A tryptophan, with its broad indole ring, sits between a serine and a proline in a loop of our target, an ASCH domain-containing protein from Coccomyxa. The binder is a nanobody, mutated stepwise, and each variant is compared with the incumbent, the best design so far. All structures and binding effects here are computed, and none is measured.

Target sequence: MGQGGLEDEETLQCLSMHQPWASLLVHGIKRVEGRSWPTDHRGRLWIASTAQEPSPATIQEMRDFYSHIHGLERNAPEFPQHYPRGVLLGCVHVANCLSASELQSADGLPEGLARETESDFCFLCERPRRLVVPQQIKGQHKIWPLPATLAKQFAPALKPVPQVGEKPFSWSSYGLAADTEGETKLARRRFPD

Starting nanobody: QVQLVESGGGSVQAGGSLRLSCAASGSISGFDSLGWYRQAPGKQRELVAAIYNDGRTWYADFVKGRFTISRDNAKNTVYLQMNSLKPEDTAVYYCKAIKEIGYNYYDSIDYWGQGTQVTVSS

Backbone model:
């Protein structure tokens, strides 16, 4: 039986990421995921960590980086203490996918947020949620289908994460969310050549 | 290793057309992404158009339907047809091929051409 829509919308999609970036994303500390390829995926994106072990130095460098860029916004993130590998961690909402040029040209983008834009394409992520008990999983490249039975089983276990700032972060505050045609058109027309 | 060589650049009057070619020294069917970037003096390099291994294409908004990217796997060549050229299109144009292996921004192997100059005079 069909699930009523396109495969990507109904099968629940997942992205594999190295630690510490995977945990930073599902904790809302990381807000932009950079890739060399664009995606048409919008909405919920499950996040899995790869088996690759991060070095303590890499973890510390990323804590320092995100402390700095959130500090430019007068915020102080609360970092996770553990960075589990080879597990399903939680999910984010993909509000849009923009090229680095499009994102960096946006009016009113905070300096810290602009510094997250170092790849050809930027997945604009918001509304992070984490699993209470991470599920062991073997990931695939790019965005890959998470079996609907697993997503249905674990979606009720998702919990919101503490906000880094005083207000919930939203890409719509900058006119960059793709799920409204008016906002999408306005944002595109405001980007320079 | 794969080498990319651009050709087809040159000078043209506004409103004119050019066709850029990027010849690869090996097979292009194994790349996940093939694209064209441009860099004008004093500006950052920016993505112009890309074509992916599933046939999808992507164009920057400043292209406004004037450019078309295509590929010929038998000739190992990527093309950029540029129509209705404007002085603002003046830049060095670079071909890029990406073999993606993975999971974050460190998980791809990128190959770049040397660039070809496009000059559009008013």
């Amino acid at each position: 039986m069909g699930q009523g829509g396109l495969e990507d919308e109904e099968t629940l999609q997942c992205l594999s990421m190295h630690q510490p970036w995977a945990s930073l994303l599902v904790h809302g500390i990381k807000r932009v995921e950079g890739r060399s390829w664009p995606t048409d995926h919008r909405g919920r994106l499950w996040i899995a960590s790869t088996a690759q072990e991060p070095s303590p130095a890499t973890i510390q460098e990323m804590r320092d980086f995100y402390s700095h860029i959130h500090g430019l916004e007068r915020n102080a993130p609360e970092f996770p203490q553990h960075y589990p590998r080879g597990v399903l961690l939680g999910c984010v909402h993909v509000a849009n996918c923009l090229s680095a040029s499009e994102l960096q040209s946006a009016d009113g983008l905070p300096e810290g947020l602009a510094r997250e834009t170092e790849s050809d394409f930027c997945f604009l992520c918001e509304r992070p949620r984490r699993l209470v008990v991470p599920q062991q999983i073997k990931g695939q490249h790019k965005i890959w289908p998470l079996p609907a039975t697993l997503a249905k089983q674990f979606a009720p276990a998702l919990k919101p994460v503490p906000q880094v700032g005083e207000k919930p972060f939203s890409w719509s505050s900058y006119g960059l969310a793709a799920d409204t045609e008016g906002e999408t058109k306005l944002a595109r027309r405001r980007f320079p050549d | 290793q794969v080498q990319l060589v651009e050709s087809g650049g040159g000078s043209v009057q506004a409103g004119g057309s050019l066709r850029l070619s990027c010849a690869a020294s090996g097979s292009i069917s194994g790349f996940d992404s093939l694209g064209w970037y441009r860099q004008a003096p004093g500006k950052q390099r920016e993505l112009v158009a890309a074509i992916y291994n599933d046939g999808r294409t992507w164009y920057a908004d400043f292209v406004k339907g004037r450019f078309t990217i295509s590929r010929d796997n038998a000739k190992n060549t990527v093309y950029l047809q540029m129509n209705s050229l404007k002085p603002e299109d003046t830049a060095v144009y670079y071909c890029k091929a990406i073999k993606e292996i993975g999971y974050n921004y460190y998980d791809s192997i990128d190959y770049w051409g040397q660039g070809t100059q496009v000059t559009v005079s008013s």

Numbering runs sequentially along each chain, without an antibody numbering scheme. Mutations always refer to the binder.

We begin in CDR3 with p.Tyr106Gln, which comes out ahead in the prediction. The starting design has no reliable placement on the target, whereas this variant docks with Gln106 against the target's Trp21. A slimmer, flexible side chain may fit more easily, though there are no earlier contacts to compare. This becomes the incumbent.

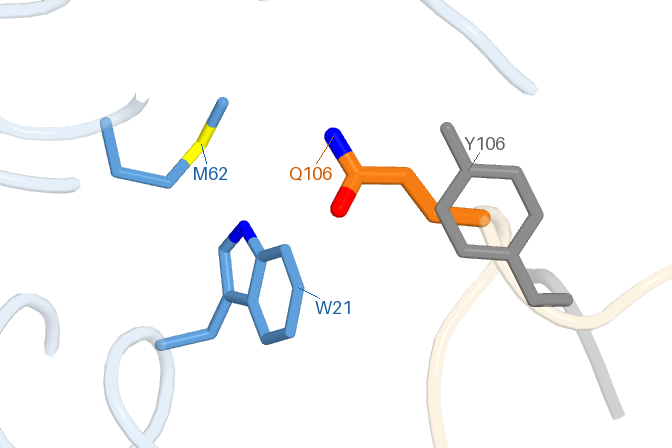
The p.Tyr106Gln mutation near target Trp21 and Met62, with the old side chain gray, the new one orange and target residues blue. In every panel, a dashed line is a polar contact in that particular model; the discussion ignores those that don't recur across predictions.

Also in CDR3, p.Glu100Val is predicted to bind far more weakly. Glu100 hydrogen-bonds to the target's Ser36 and Trp37, the loop tryptophan; with valine, no dependable pose emerges. A short, branched hydrocarbon presumably cannot replace that polar reach. Glu100 stays.

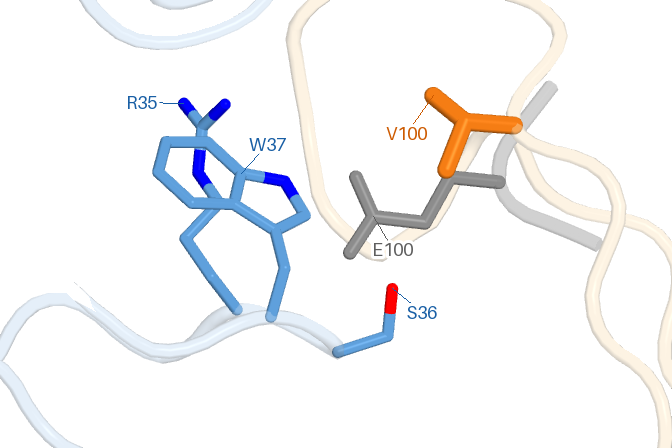
Target Arg35, Ser36 and Trp37 around p.Glu100Val.

With p.Asn104Thr, the prediction is essentially unchanged. Both small polar residues rest against the target's His18, so this CDR3 contact seems indifferent to the swap. The binder's Trp58 adds packing on target Pro38 without evident benefit, and the incumbent stands.

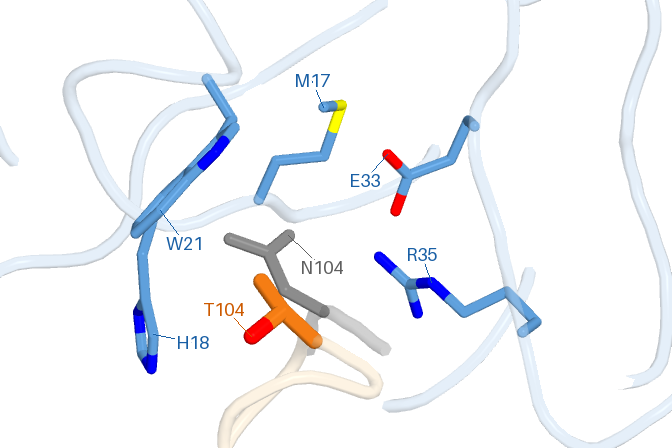
The p.Asn104Thr mutation with target His18, Glu33 and Arg35.

In CDR2, p.Arg56Phe is predicted to bind more tightly. Arginine lay against the target's Leu186; phenylalanine lies against Pro38 and Arg190. The binder's Trp58 also reaches Pro38, and its Tyr52 gains a hydrogen bond to the backbone of target Ser36. Aromatic rings pack well on proline, but removing a positive charge near the target's run of arginines may matter more. Phe56 is carried forward.

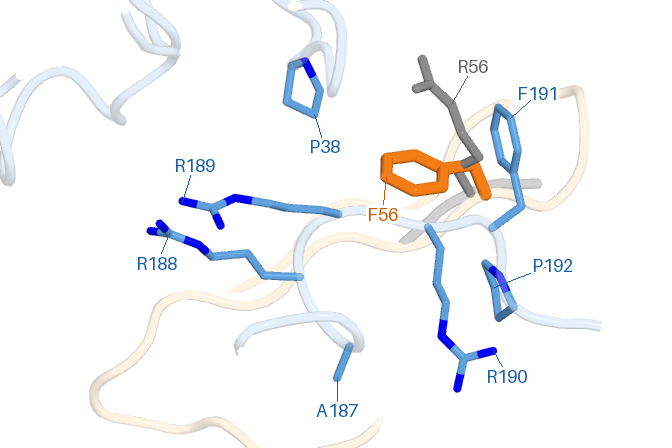
The p.Arg56Phe mutation beside target Pro38 and the stretch from Ala187 to Pro192.

The CDR2 variant p.Tyr52His comes out far behind in the prediction. Besides bonding to the Ser36 backbone, tyrosine packs against the target's Trp37 and Pro38. With histidine the binder cannot be placed reliably, perhaps because the shorter side chain cannot span both roles. We retain Tyr52.

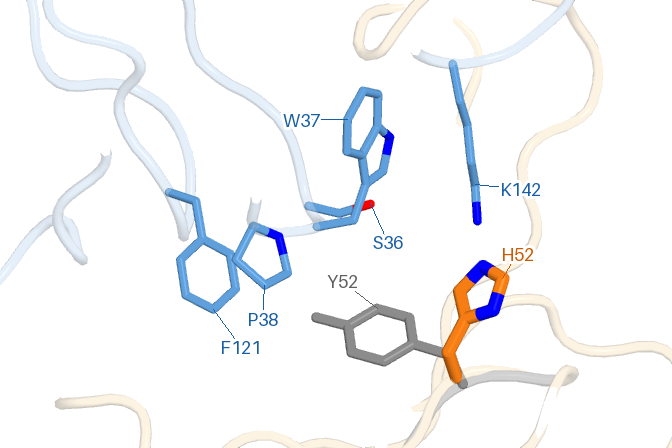
The p.Tyr52His variant laid onto the earlier pose, with target Ser36, Trp37 and Pro38.

Back in CDR3, p.Tyr105Leu comes out level with the incumbent. Tyrosine only grazes the target's Gly34, Arg35 and Ser119, while leucine rests on Ser36 and Ser119. The ring appears to contribute little, and hydrophobic contact with serines offers nothing more. Leucine is not adopted.

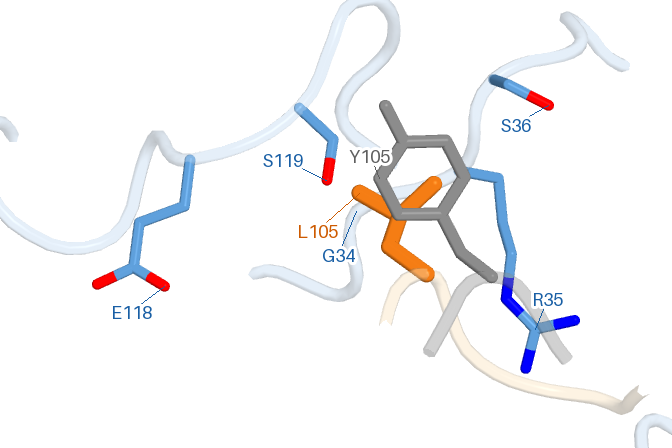
Target Arg35, Ser36 and Ser119 near p.Tyr105Leu.

Predicted binding holds about steady with p.Gly102Asn, also in CDR3. Glycine brushes the target's His141, and asparagine brushes its His18 and Gln52. The pose shifts: binder Asn104 gains a backbone hydrogen bond to target Arg35, while binder Tyr37 loses its packing on target Asp120. These changes may cancel, and Gly102 remains.

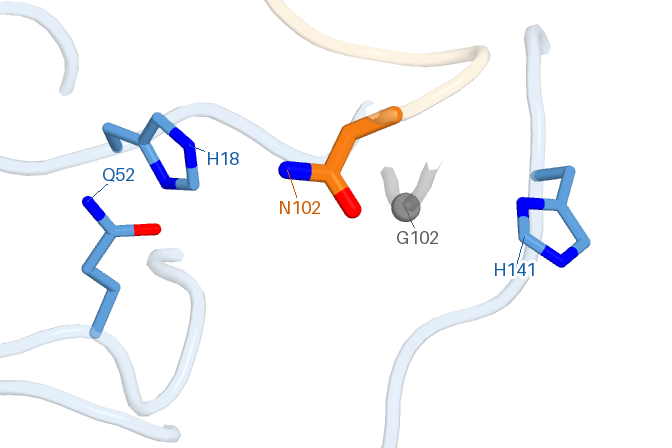
The p.Gly102Asn mutation among target His18, Gln52 and His141.

Next is p.Tyr105Asp, which comes out ahead in the prediction. Where tyrosine made only glancing contact, aspartate forms a salt bridge with the target's Arg35 and both hydrogen-bonds to and packs against Trp37. Elsewhere, binder Leu47 meets target Asp120, binder Asp107 meets His18, and binder Tyr103 trades packing on Gln140 for a backbone hydrogen bond to His141. Since leucine made no difference here, the likely advantage is a carboxylate facing a positive charge and a hydrogen-bond donor. Asp105 joins the incumbent.

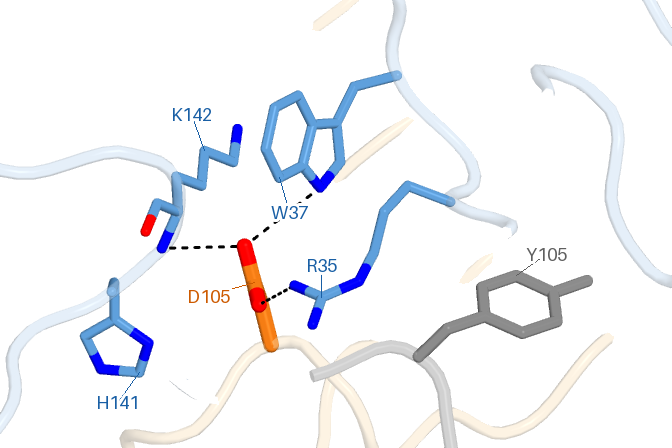
The p.Tyr105Asp mutation near target Arg35 and Trp37, with the old binder laid onto the new pose.

The variant p.Phe56Trp is predicted to bind more weakly. In the current incumbent, phenylalanine packs on the target's Pro38 and Arg189; tryptophan contacts Arg188 and Arg190 instead, and the pose moves. New packing appears elsewhere, but binder Tyr103 and Gln106 lose their hydrogen bonds to target His141 and His18. The larger ring may lever CDR3 out of position, and it is dropped.

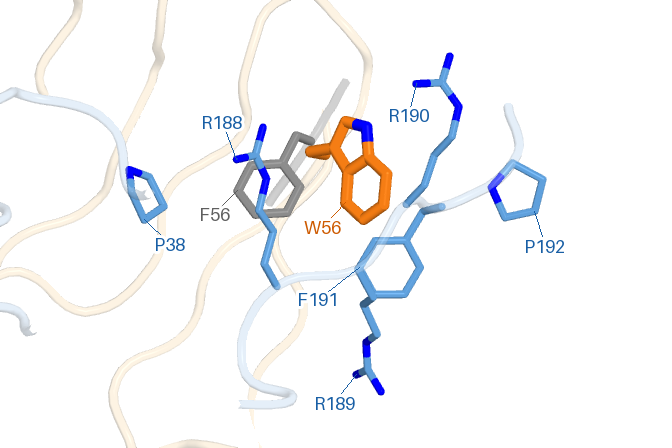
Target Pro38 and Arg188 to Pro192 around p.Phe56Trp.

At the same position, p.Phe56Ser leaves the prediction about where it was. Serine gives up target Pro38 but hydrogen-bonds to Arg189 and packs against it and Phe191, while binder Asp54 gains a salt bridge to Arg189. A ring is therefore optional: the position seems to suit an uncharged residue less bulky than tryptophan. The incumbent keeps Phe56.

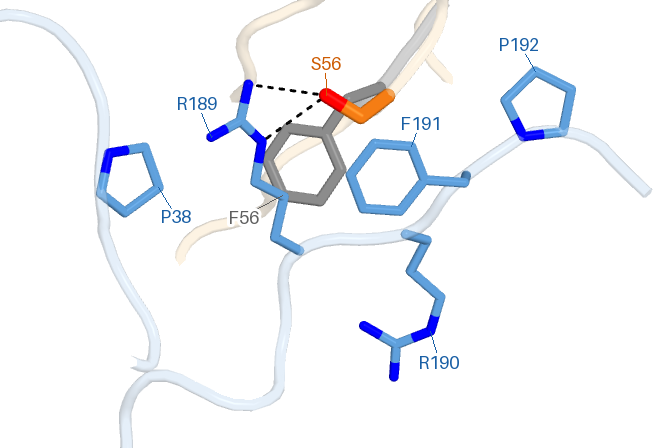
The p.Phe56Ser mutation with target Pro38, Arg189 and Phe191.

The CDR3 pair p.Tyr103Gly/p.Asn104Asp is predicted to bind more tightly. Tyr103 packed on the target's His141 and bonded to it through the backbone; glycine merely skims His141 and Lys142. Position 104 goes from packing on target His18 to light contact with His18, Arg35 and His141. Meanwhile, binder Gln106 gains a hydrogen bond to the backbone of target Ser16. Glycine may let the loop settle, and aspartate may suit its basic surroundings, but neither is tested alone, so neither can take the credit. Both are carried forward.

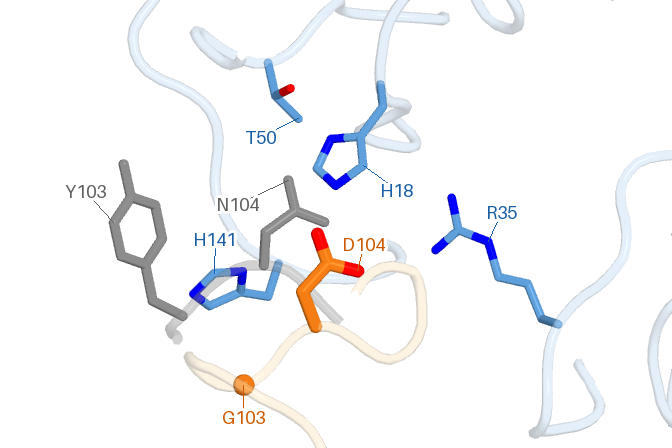
The p.Tyr103Gly/p.Asn104Asp pair with target His18, Arg35, Thr50 and His141.

With p.Tyr52Phe, the design falls far behind in the prediction. The ring still packs on the target's Trp37 and Pro38 and adds Phe121, but without the hydroxyl the bond to the Ser36 backbone disappears. In CDR3, Asp105 loses its hydrogen bonds to target Ser36 and Gly102 its bond to His141, despite new contacts from binder Ile98 and Asp104. Together with the histidine result, this suggests that the position needs a donor held at tyrosine's length. Tyr52 stays.

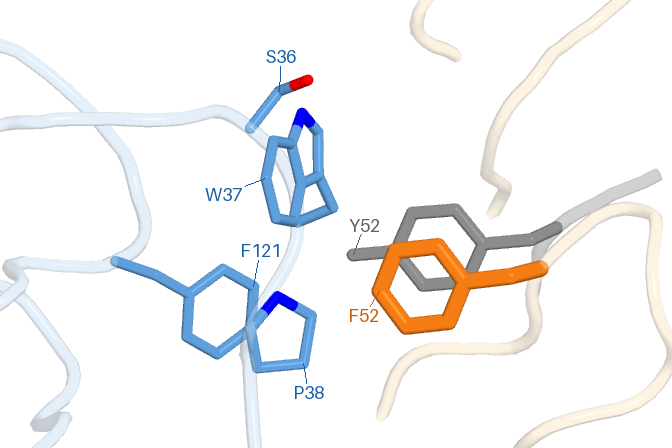
Target Ser36, Trp37, Pro38 and Phe121 around p.Tyr52Phe.

In CDR1, p.Gly30Ser comes out about even in the prediction. Neither residue makes lasting contact with the target. Binder Asp105 exchanges its bonds and packing with target Ser36 for packing on Trp37 and Lys142, a distant change that the contacts do not explain. Those particular bonds may be dispensable. Gly30 is retained.

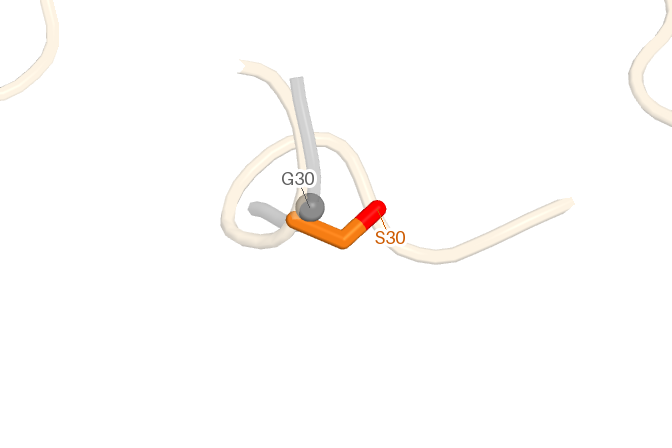
The p.Gly30Ser mutation, with no target residue close enough to be drawn.

The variant p.Glu100Trp is predicted to bind about as tightly as the incumbent. Glutamate, which by now forms a salt bridge with the target's Lys142, gives way to an indole that hydrogen-bonds to Ser36 and packs on Trp37 and Lys142. Negative charge is thus not essential. What both residues offer and valine lacks is probably reach and a polar group, although valine was tried in an earlier background. Glu100 remains.

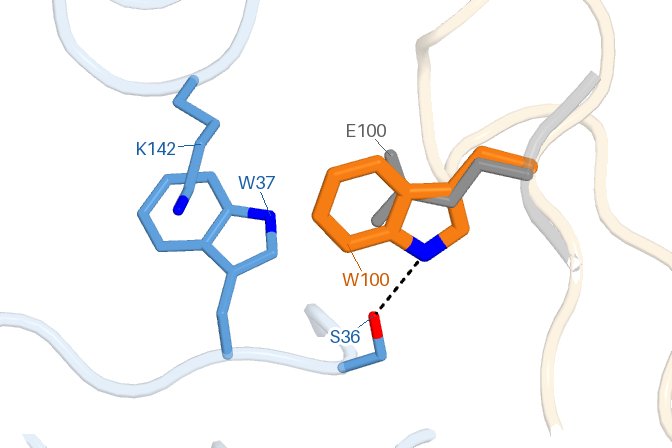
The p.Glu100Trp mutation beside target Ser36, Trp37 and Lys142.

Combining CDR2 and CDR3 mutations, p.Tyr52Trp/p.Glu100Gly is predicted to bind far more weakly. It replaces the tyrosine that engages target Ser36, Trp37 and Pro38 and the glutamate paired with Lys142, and no trustworthy pose results. Both positions have proved sensitive, so either mutation, or both, could be responsible. The incumbent stands.

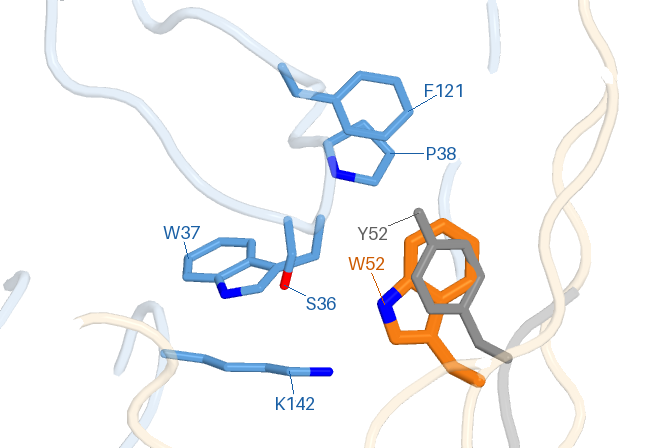
The p.Tyr52Trp mutation with target Ser36, Trp37, Pro38, Phe121 and Lys142.

The best design overall is p.Arg56Phe/p.Tyr103Gly/p.Asn104Asp/p.Tyr105Asp/p.Tyr106Gln. It comes out far ahead of the start in the prediction, with a confidently modelled interface.

Final nanobody: QVQLVESGGGSVQAGGSLRLSCAASGSISGFDSLGWYRQAPGKQRELVAAIYNDGFTWYADFVKGRFTISRDNAKNTVYLQMNSLKPEDTAVYYCKAIKEIGGDDQDSIDYWGQGTQVTVSS

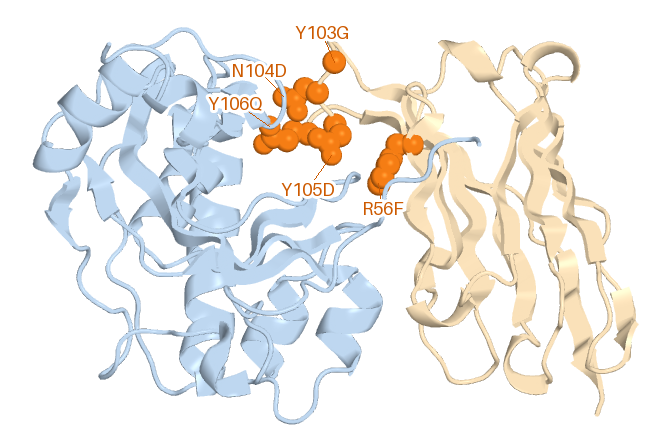
The whole final complex, with the target pale blue, the binder pale orange and side chains that differ from the start as orange spheres.

What does this target want? The predictions favor a binder that grips its Arg35 to Pro38 segment with both CDR2 and CDR3. In CDR2, that means tyrosine at 52, bonding to the Ser36 backbone and packing on Trp37 and Pro38, with phenylalanine or serine at 56. In CDR3, they favor aspartate at 105 facing Arg35, glutamine at 106 bonding to the backbone of target Ser16 and His18, glutamate or tryptophan at 100 reaching Lys142, and Gly103 with Asp104 as a pair.

Other modelled contacts are never tested by mutation. Binder Tyr37, Leu47 and Lys96 meet target Asp120, Trp58 packs on Pro38, Ser99 and Phe121, and Asp107 bonds to His18. Binder Asp61 pairs with target Lys185 and Arg188, though it also lies near the like-charged Glu102.

The predictions argue against histidine or phenylalanine at binder position 52, arginine or tryptophan at 56, valine at 100, and a return to tyrosine at 105 or 106. On this surface, they tend to favor well-placed polar groups over added bulk.